# Designing a minibinder for an AsnC family regulator

The target is an AsnC family transcriptional regulator from Alphaproteobacteria.

Target sequence: MPFDRIDRHILTLLQSDGRISNSELADAVGLSPSACLRRVRALEDAGVIDRYVALLNQDRIGRRMDIFVEISLNSQSNEVLTAFEQAVAQSPEIMECYLMAGDADYMLRIAAADPTHFEHIHRDHLARLPGVSRMRSSFAIRTITRSTAFPLPAPSREQQRDAAPGPRA

Starting binder: MEEYLRRLGELFLEFFGKEKLVVDWRIEDEGDDRYVVLIFHYVNEDGTPDKKVERHYLGKRRR

Folding the sequences together gives this model.
Amino acid sequence: MPFDRIDRHILTLLQSDGRISNSELADAVGLSPSACLRRVRALEDAGVIDRYVALLNQDRIGRRMDIFVEISLNSQSNEVLTAFEQAVAQSPEIMECYLMAGDADYMLRIAAADPTHFEHIHRDHLARLPGVSRMRSSFAIRTITRSTAFPLPAPSREQQRDAAPGPRA
Amino acid sequence: MEEYLRRLGELFLEFFGKEKLVVDWRIEDEGDDRYVVLIFHYVNEDGTPDKKVERHYLGKRRR
């Protein structure tokens, strides 16, 4: 569903500062506070805004070491895939897990404090994953970028002109 | 805890400082015998690639 110009501006600001007040948001996008609130509620109700969370500084919480683990399973049967995925869901130390189209079956991301901490995570969580025939761990040396804000494409000029200013409350 | 996991931890700590470290863990079967193979790929200070390989017996393969 295409978003109008005002919806995109709201989402851009919220992705940058989820604690922006409704009055500040309304001012920034040119709406009354009540009209802004209704638009935000609509985006929430539609599931376009998924949830609000705090983003933590990985270095400051002592988890600056990123490890990417490629997983190969011993079978592609639905039973093996399901058991593996269920085990992953039970491990809070596994930050991300993706089913891959390439040579590896899954890609995991682990955030650890240091090598000793990663050894503990490997022992307690990774080694317990069922069905694994291979794991290949690679260590990120430096994070160049990690964005939480999606770019939102502007509509065409015609669509922008058709978008109404916020309603009068 | 399996003995290879202790060894893996020791190797990980020993090799962490190596350049371009990649740790490879895989299961290998020789007939009914099952092994885990640990491979630490790295680059020496002079730029040449190198590796440390260890195999650890896990027992008989289950059906």

Nothing here is measured in a lab: every structure and every outcome is a computer prediction.

## Step 1: F12L

Q: F12, in the binder's first helix, rests against target P115, F118 and F139. Does F12L cost us any predicted binding?

A: Yes, predicted binding drops. The variant cannot be placed reliably on the target; in this setting, leucine may fill the hydrophobic patch less well. The starting binder remains the template, the best design so far, on which each step builds.

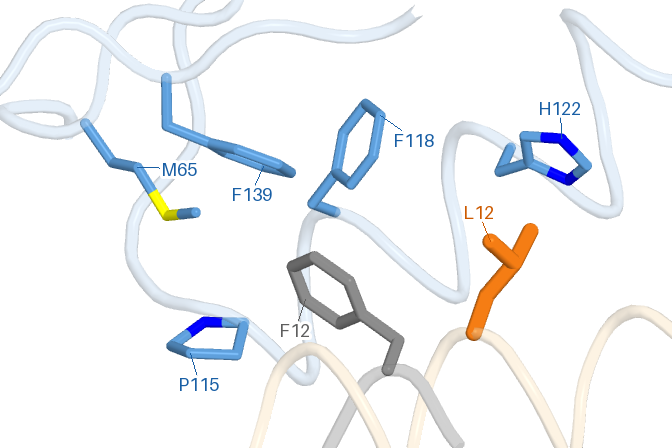
F12L overlaid on the template's pose near target P115, F118 and F139, with the old side chain gray, the new one orange and target residues blue. These views use one predicted model apiece and draw its polar contacts as dashes; the text goes by what most predictions agree on, which may be fewer bonds.

## Step 2: L8Y

Q: Binder L8, in the same helix, touches target H122. Does L8Y at least match the template?

A: Yes, it is predicted to surpass it by far. Y8 keeps the H122 contact, while binder W25 leaves target S133. An aromatic ring probably suits the histidine better than leucine does. L8Y joins the template.

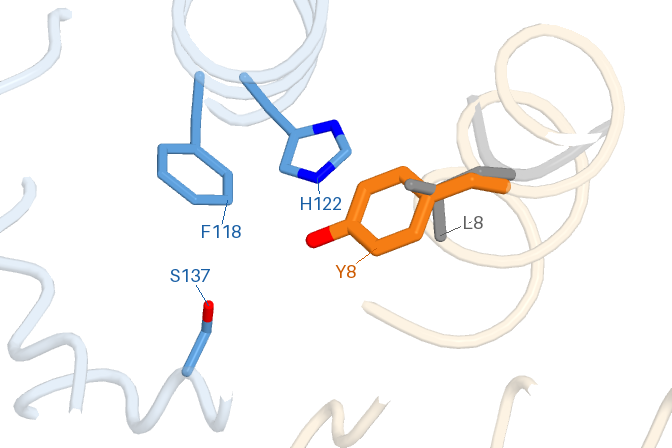
L8Y beside target F118, H122 and S137.

## Step 3: D24S

Q: D24, on the binder's first strand, forms a salt bridge with target R134 and touches R136. Is D24S harmful or helpful to the modelled complex?

A: Very harmful. S24 only grazes target M135 and R136, and binder F16 loses target F139. Removing a negative charge beside two arginines is the likely cause.

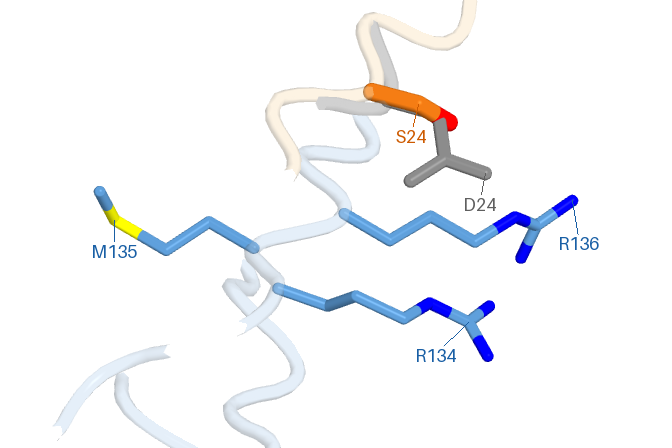
D24S beside target R134, M135 and R136.

## Step 4: G9L and V22S

Q: Binder G9, in the helix, hardly reaches target E119, while strand residue V22 lies against target R136. Which way does predicted binding move with G9L and V22S?

A: Sharply downward. L9 meets target T116 and E119, but S22 only brushes target S137 and S138. Elsewhere, the binder gains packing on target R134 and H122 and loses it on R123, A127 and V132. The binder may have shifted, through either mutation or both.

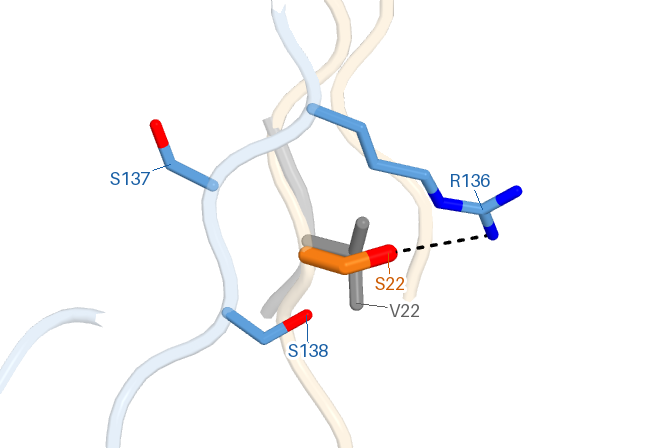
V22S beside target R136, S137 and S138.

## Step 5: L5Y and D24A

Q: Binder L5, in the helix, touches target A127, and D24 pairs with target R134. Is a variant with L5Y and D24A predicted to bind less well than the template?

A: Yes, far less well, and no dependable arrangement emerges. Alanine cannot make the salt bridge, and tyrosine may crowd target A127, but their effects cannot be separated.

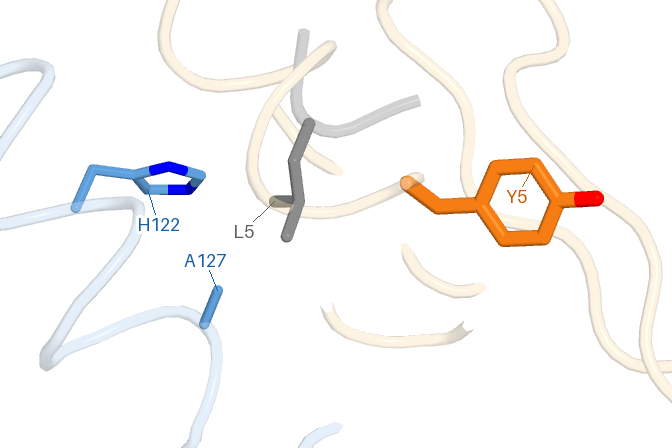
L5Y overlaid on the template's pose near target H122 and A127.

## Step 6: Y8R and I27K

Q: Binder Y8 touches target H122, and strand residue I27 lies against target S133, sharing a backbone hydrogen bond. Were the binder to carry Y8R and I27K, how would it fare?

A: Likely far worse than the template. Its modelled position is uncertain, so contacts offer no explanation. Two added positive charges may be unwelcome on this arginine-rich surface.

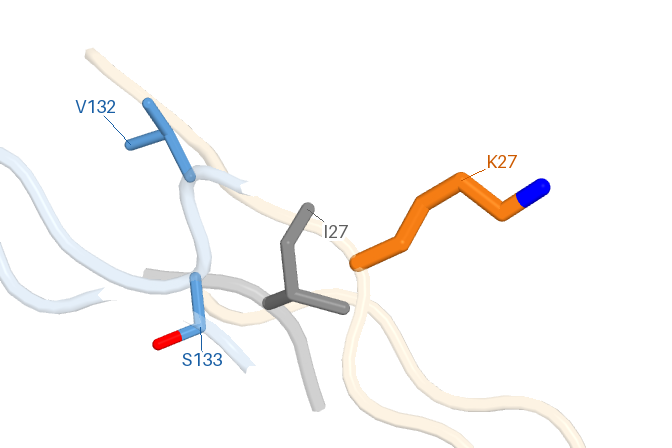
I27K overlaid on the template's pose near target V132 and S133.

## Step 7: F12D and V23M

Q: Binder F12 covers target P115, F118 and F139. Binder V23 also touches that F139 and pairs backbones with target S137. Do F12D and V23M cost us anything?

A: Yes, a great deal of predicted binding, and the binder finds no convincing placement. Burying aspartate in a hydrophobic patch is probably costly, though methionine may contribute.

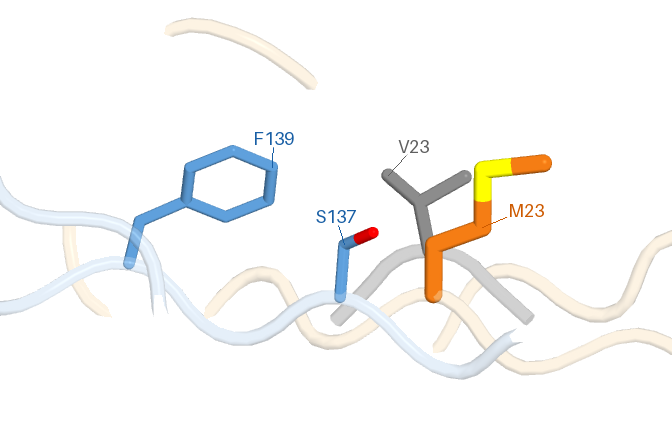
V23M overlaid on the template's pose near target S137 and F139.

## Step 8: M1H and L13V

Q: M1, at the binder's tip, touches target R123, and helix residue L13 touches target P115. We need a binder at least as good as the template. Does M1H with L13V clear that bar?

A: No, the prediction falls far short. H1 makes no lasting contact, V13 merely skims target T116, and binder L5 leaves target A127. Valine may be too short to reach the proline, though neither mutation is tested alone.

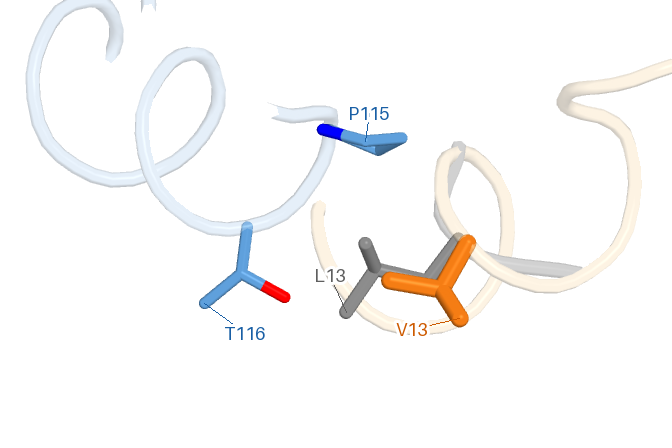
L13V beside target P115 and T116.

## Step 9: V23Y and W25T

Q: Binder V23 and W25 pair backbones with target S137 and M135. V23 also touches target F139, while W25 contacts target V132 and M135 and hydrogen-bonds to H122. Are V23Y and W25T together harmful or helpful?

A: Very harmful in the prediction, which gives no trustworthy complex. Moving bulk from position 25 to 23 may spoil the strand's fit.

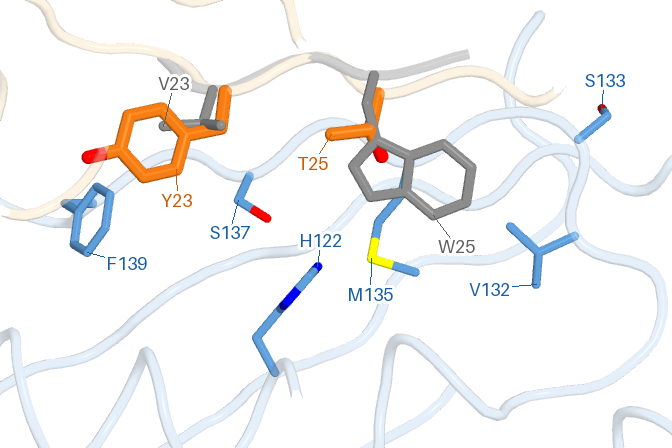
V23Y and W25T near target H122, M135, S137 and F139.

## Step 10: D24Y

Q: Binder D24 pairs with target R134 and leans on R136. Which way does predicted binding move with D24Y?

A: Downward. Y24 lies against both arginines and hydrogen-bonds to target R136. Binder W25 gains packing on target H122, while binder F16 loses target F139. Tyrosine seems to make up for the missing charge better than serine, but only partly.

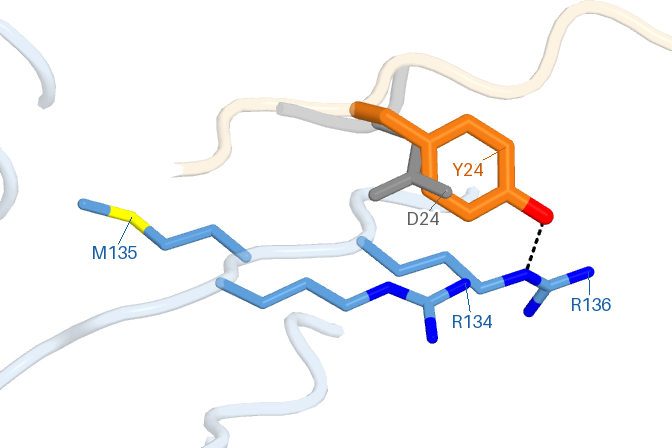
D24Y beside target R134, M135 and R136.

## Step 11: L21F

Q: L21, in a binder loop, rests on target F139. Is the L21F variant predicted to bind less well than the template?

A: Yes, far less well. F21 still touches target F139, so the contacts do not explain the drop. The larger, stiffer ring may fit awkwardly.

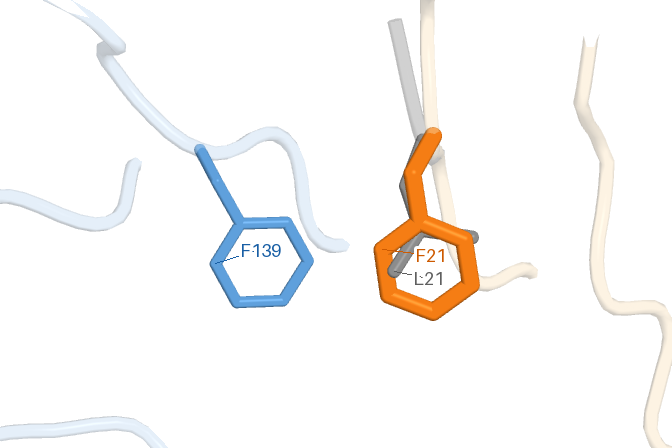
L21F beside target F139.

## Step 12: H41D

Q: H41, on the binder's second strand, has no consistent contact with the target. Were the binder to carry H41D, how would it fare?

A: Worse than the template, by prediction. D41 makes no lasting contact either, and binder F16 loses target F139. The effect is probably indirect, perhaps because aspartate is poorly suited to strands.

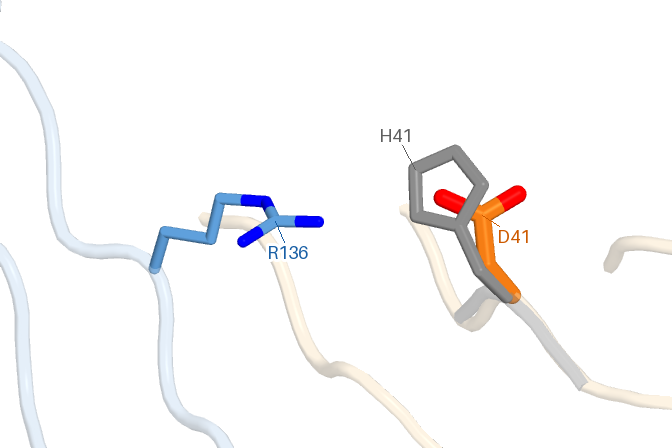
H41D shown with target R136.

## Step 13: V23S and D24E

Q: Binder V23 touches target F139 and bonds to the S137 backbone, while binder D24 engages target R134 and R136. Do V23S and D24E cost us anything?

A: No, predicted binding improves. S23 keeps the backbone bond but gives up target F139, and binder M1 leaves target R123. E24 retains the salt bridge and the packing. Glutamate's longer reach may suit the arginines, but the contacts do not show which mutation helps. Both join the template.

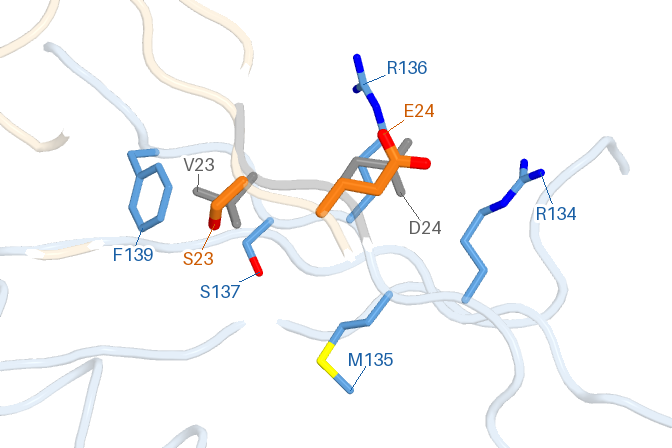
V23S and D24E beside target R134, R136, S137 and F139.

## Step 14: F16Y and V22L

Q: Binder loop residue F16 nestles against target M65, P115 and F139, and binder V22 touches target R136. Does F16Y with V22L at least equal the template?

A: No, it is predicted to fall short. Y16 keeps target M65 and P115 but loses F139, while L22 still meets target R136. Either the added hydroxyl or the larger leucine may disturb a close fit.

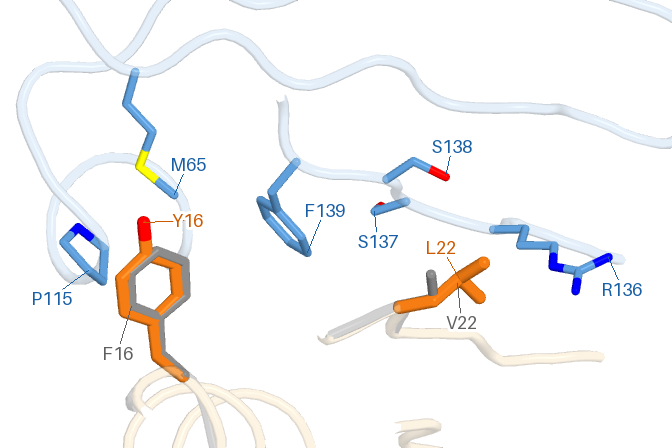
F16Y and V22L near target M65, P115, R136 and F139.

## Step 15: Y8A and L21Y

Q: Binder Y8 lies against target H122, and binder L21 against target F139. Is Y8A with L21Y harmful or helpful to the modelled complex?

A: Very harmful, leaving the binder's position unresolved. Both mutations are plausible causes: alanine removes the ring favored in step 2, and tyrosine puts one where phenylalanine fares badly in step 11.

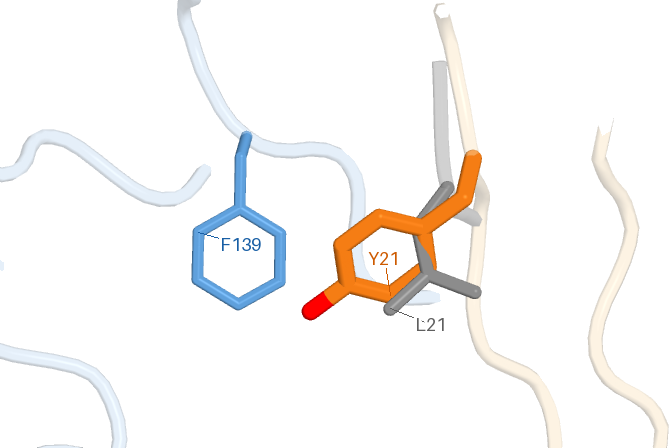
L21Y beside target F139.

## Step 16: Y8F and V22S

Q: Binder Y8 and V22 contact target H122 and R136, respectively. Which way does predicted binding move with Y8F and V22S?

A: Downward. F8 keeps target H122, S22 hydrogen-bonds to target R136, and binder M1 regains target R123. These contacts apparently do not make up for losing valine's packing, tyrosine's hydroxyl, or both.

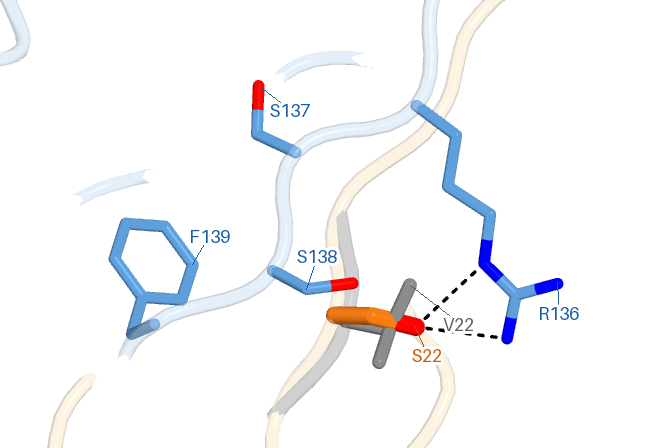
V22S near target R136, S137, S138 and F139.

## Step 17: F12L and E24D

Q: Binder F12 now touches target P115, F118, E119 and F139, while binder E24 engages target R134 and R136. Is a variant with F12L and E24D expected to bind less well than the template?

A: Yes, far less well, with no reliable bound arrangement. Both mutations keep the general chemistry but shrink the side chain, which may loosen helix and strand together.

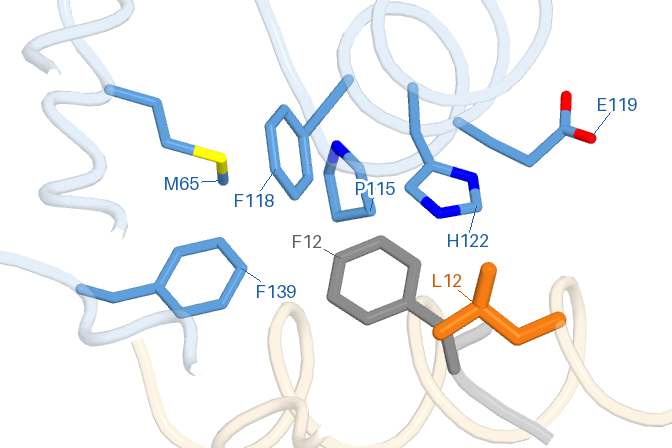
F12L near target P115, F118, E119 and F139.

## Step 18: L13V and E24N

Q: Binder L13 rests on target P115, and binder E24 forms the salt bridge with target R134. How would the binder fare with L13V and E24N?

A: Likely far worse than the template; the prediction cannot settle where it sits. Asparagine lacks the charge and valine has less reach, so both may contribute.

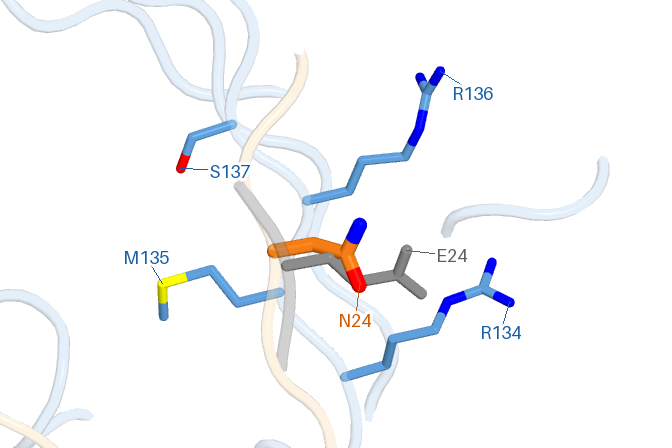
E24N near target R134, M135, R136 and S137.

## Step 19: F12L and W25E

Q: Binder F12 contacts target P115, F118, E119 and F139. Binder W25 touches target V132 and M135, with hydrogen bonds to H122 and the M135 backbone. Do F12L and W25E cost us anything?

A: No, predicted binding improves. L12 keeps all those partners but target F118. E25 retains both hydrogen bonds and lies against target H122 and M135, leaving V132. Binder E24 stops packing against target R136.

Since F12L fares poorly in steps 1 and 17, glutamate may compensate by suiting the histidine and the positive surroundings, but W25E is never tested alone. Both mutations join the template.

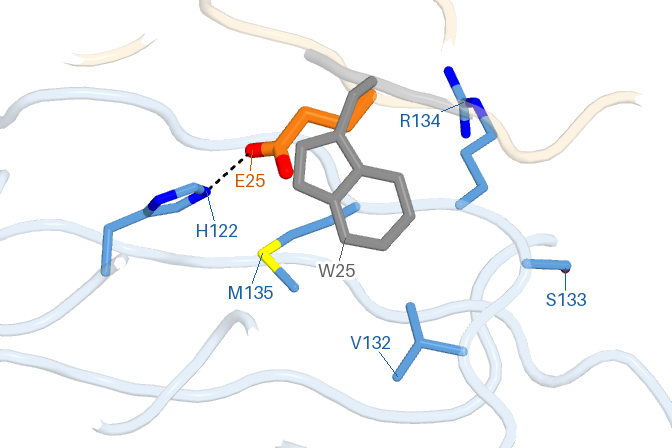
W25E beside target H122, V132 and M135.

## The resulting design

The best design is the step 19 variant, carrying L8Y, F12L, V23S, D24E and W25E. It ranks far above the start, and its interface is predicted with confidence.

Final sequence: MEEYLRRYGELLLEFFGKEKLVSEERIEDEGDDRYVVLIFHYVNEDGTPDKKVERHYLGKRRR

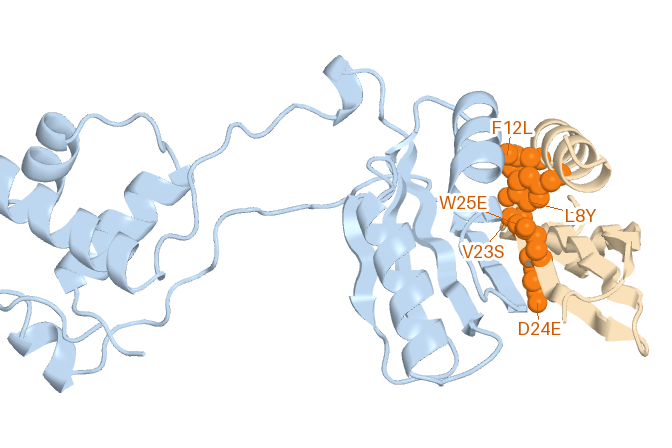
The whole final complex, with the target pale blue, the binder pale orange and side chains that differ from the start as orange spheres.

## What this target wants

The predictions favor a binder strand that pairs with the target's own, through backbone hydrogen bonds from positions 23, 25 and 27 to target S137, M135 and S133. Binder position 24 should be acidic, to meet target R134: every variant with a neutral residue there ranks lower. Valine is retained at 22, against target R136. Serine works at 23 alongside E24, and glutamate at 25 alongside L12.

On the binder's helix and adjoining loop, the predictions favor tyrosine at 8, against target H122, and hydrophobic side chains at 12, 13, 16 and 21 to cover target M65, P115 and F139. Leucine at 12 succeeds only in combination with E25.

They argue against an aromatic ring at binder position 21 and aspartate at 41. Positive charges at 8 and 27, aspartate at 12, valine at 13 and serine at 22 also look best avoided, though that evidence comes only from paired mutations.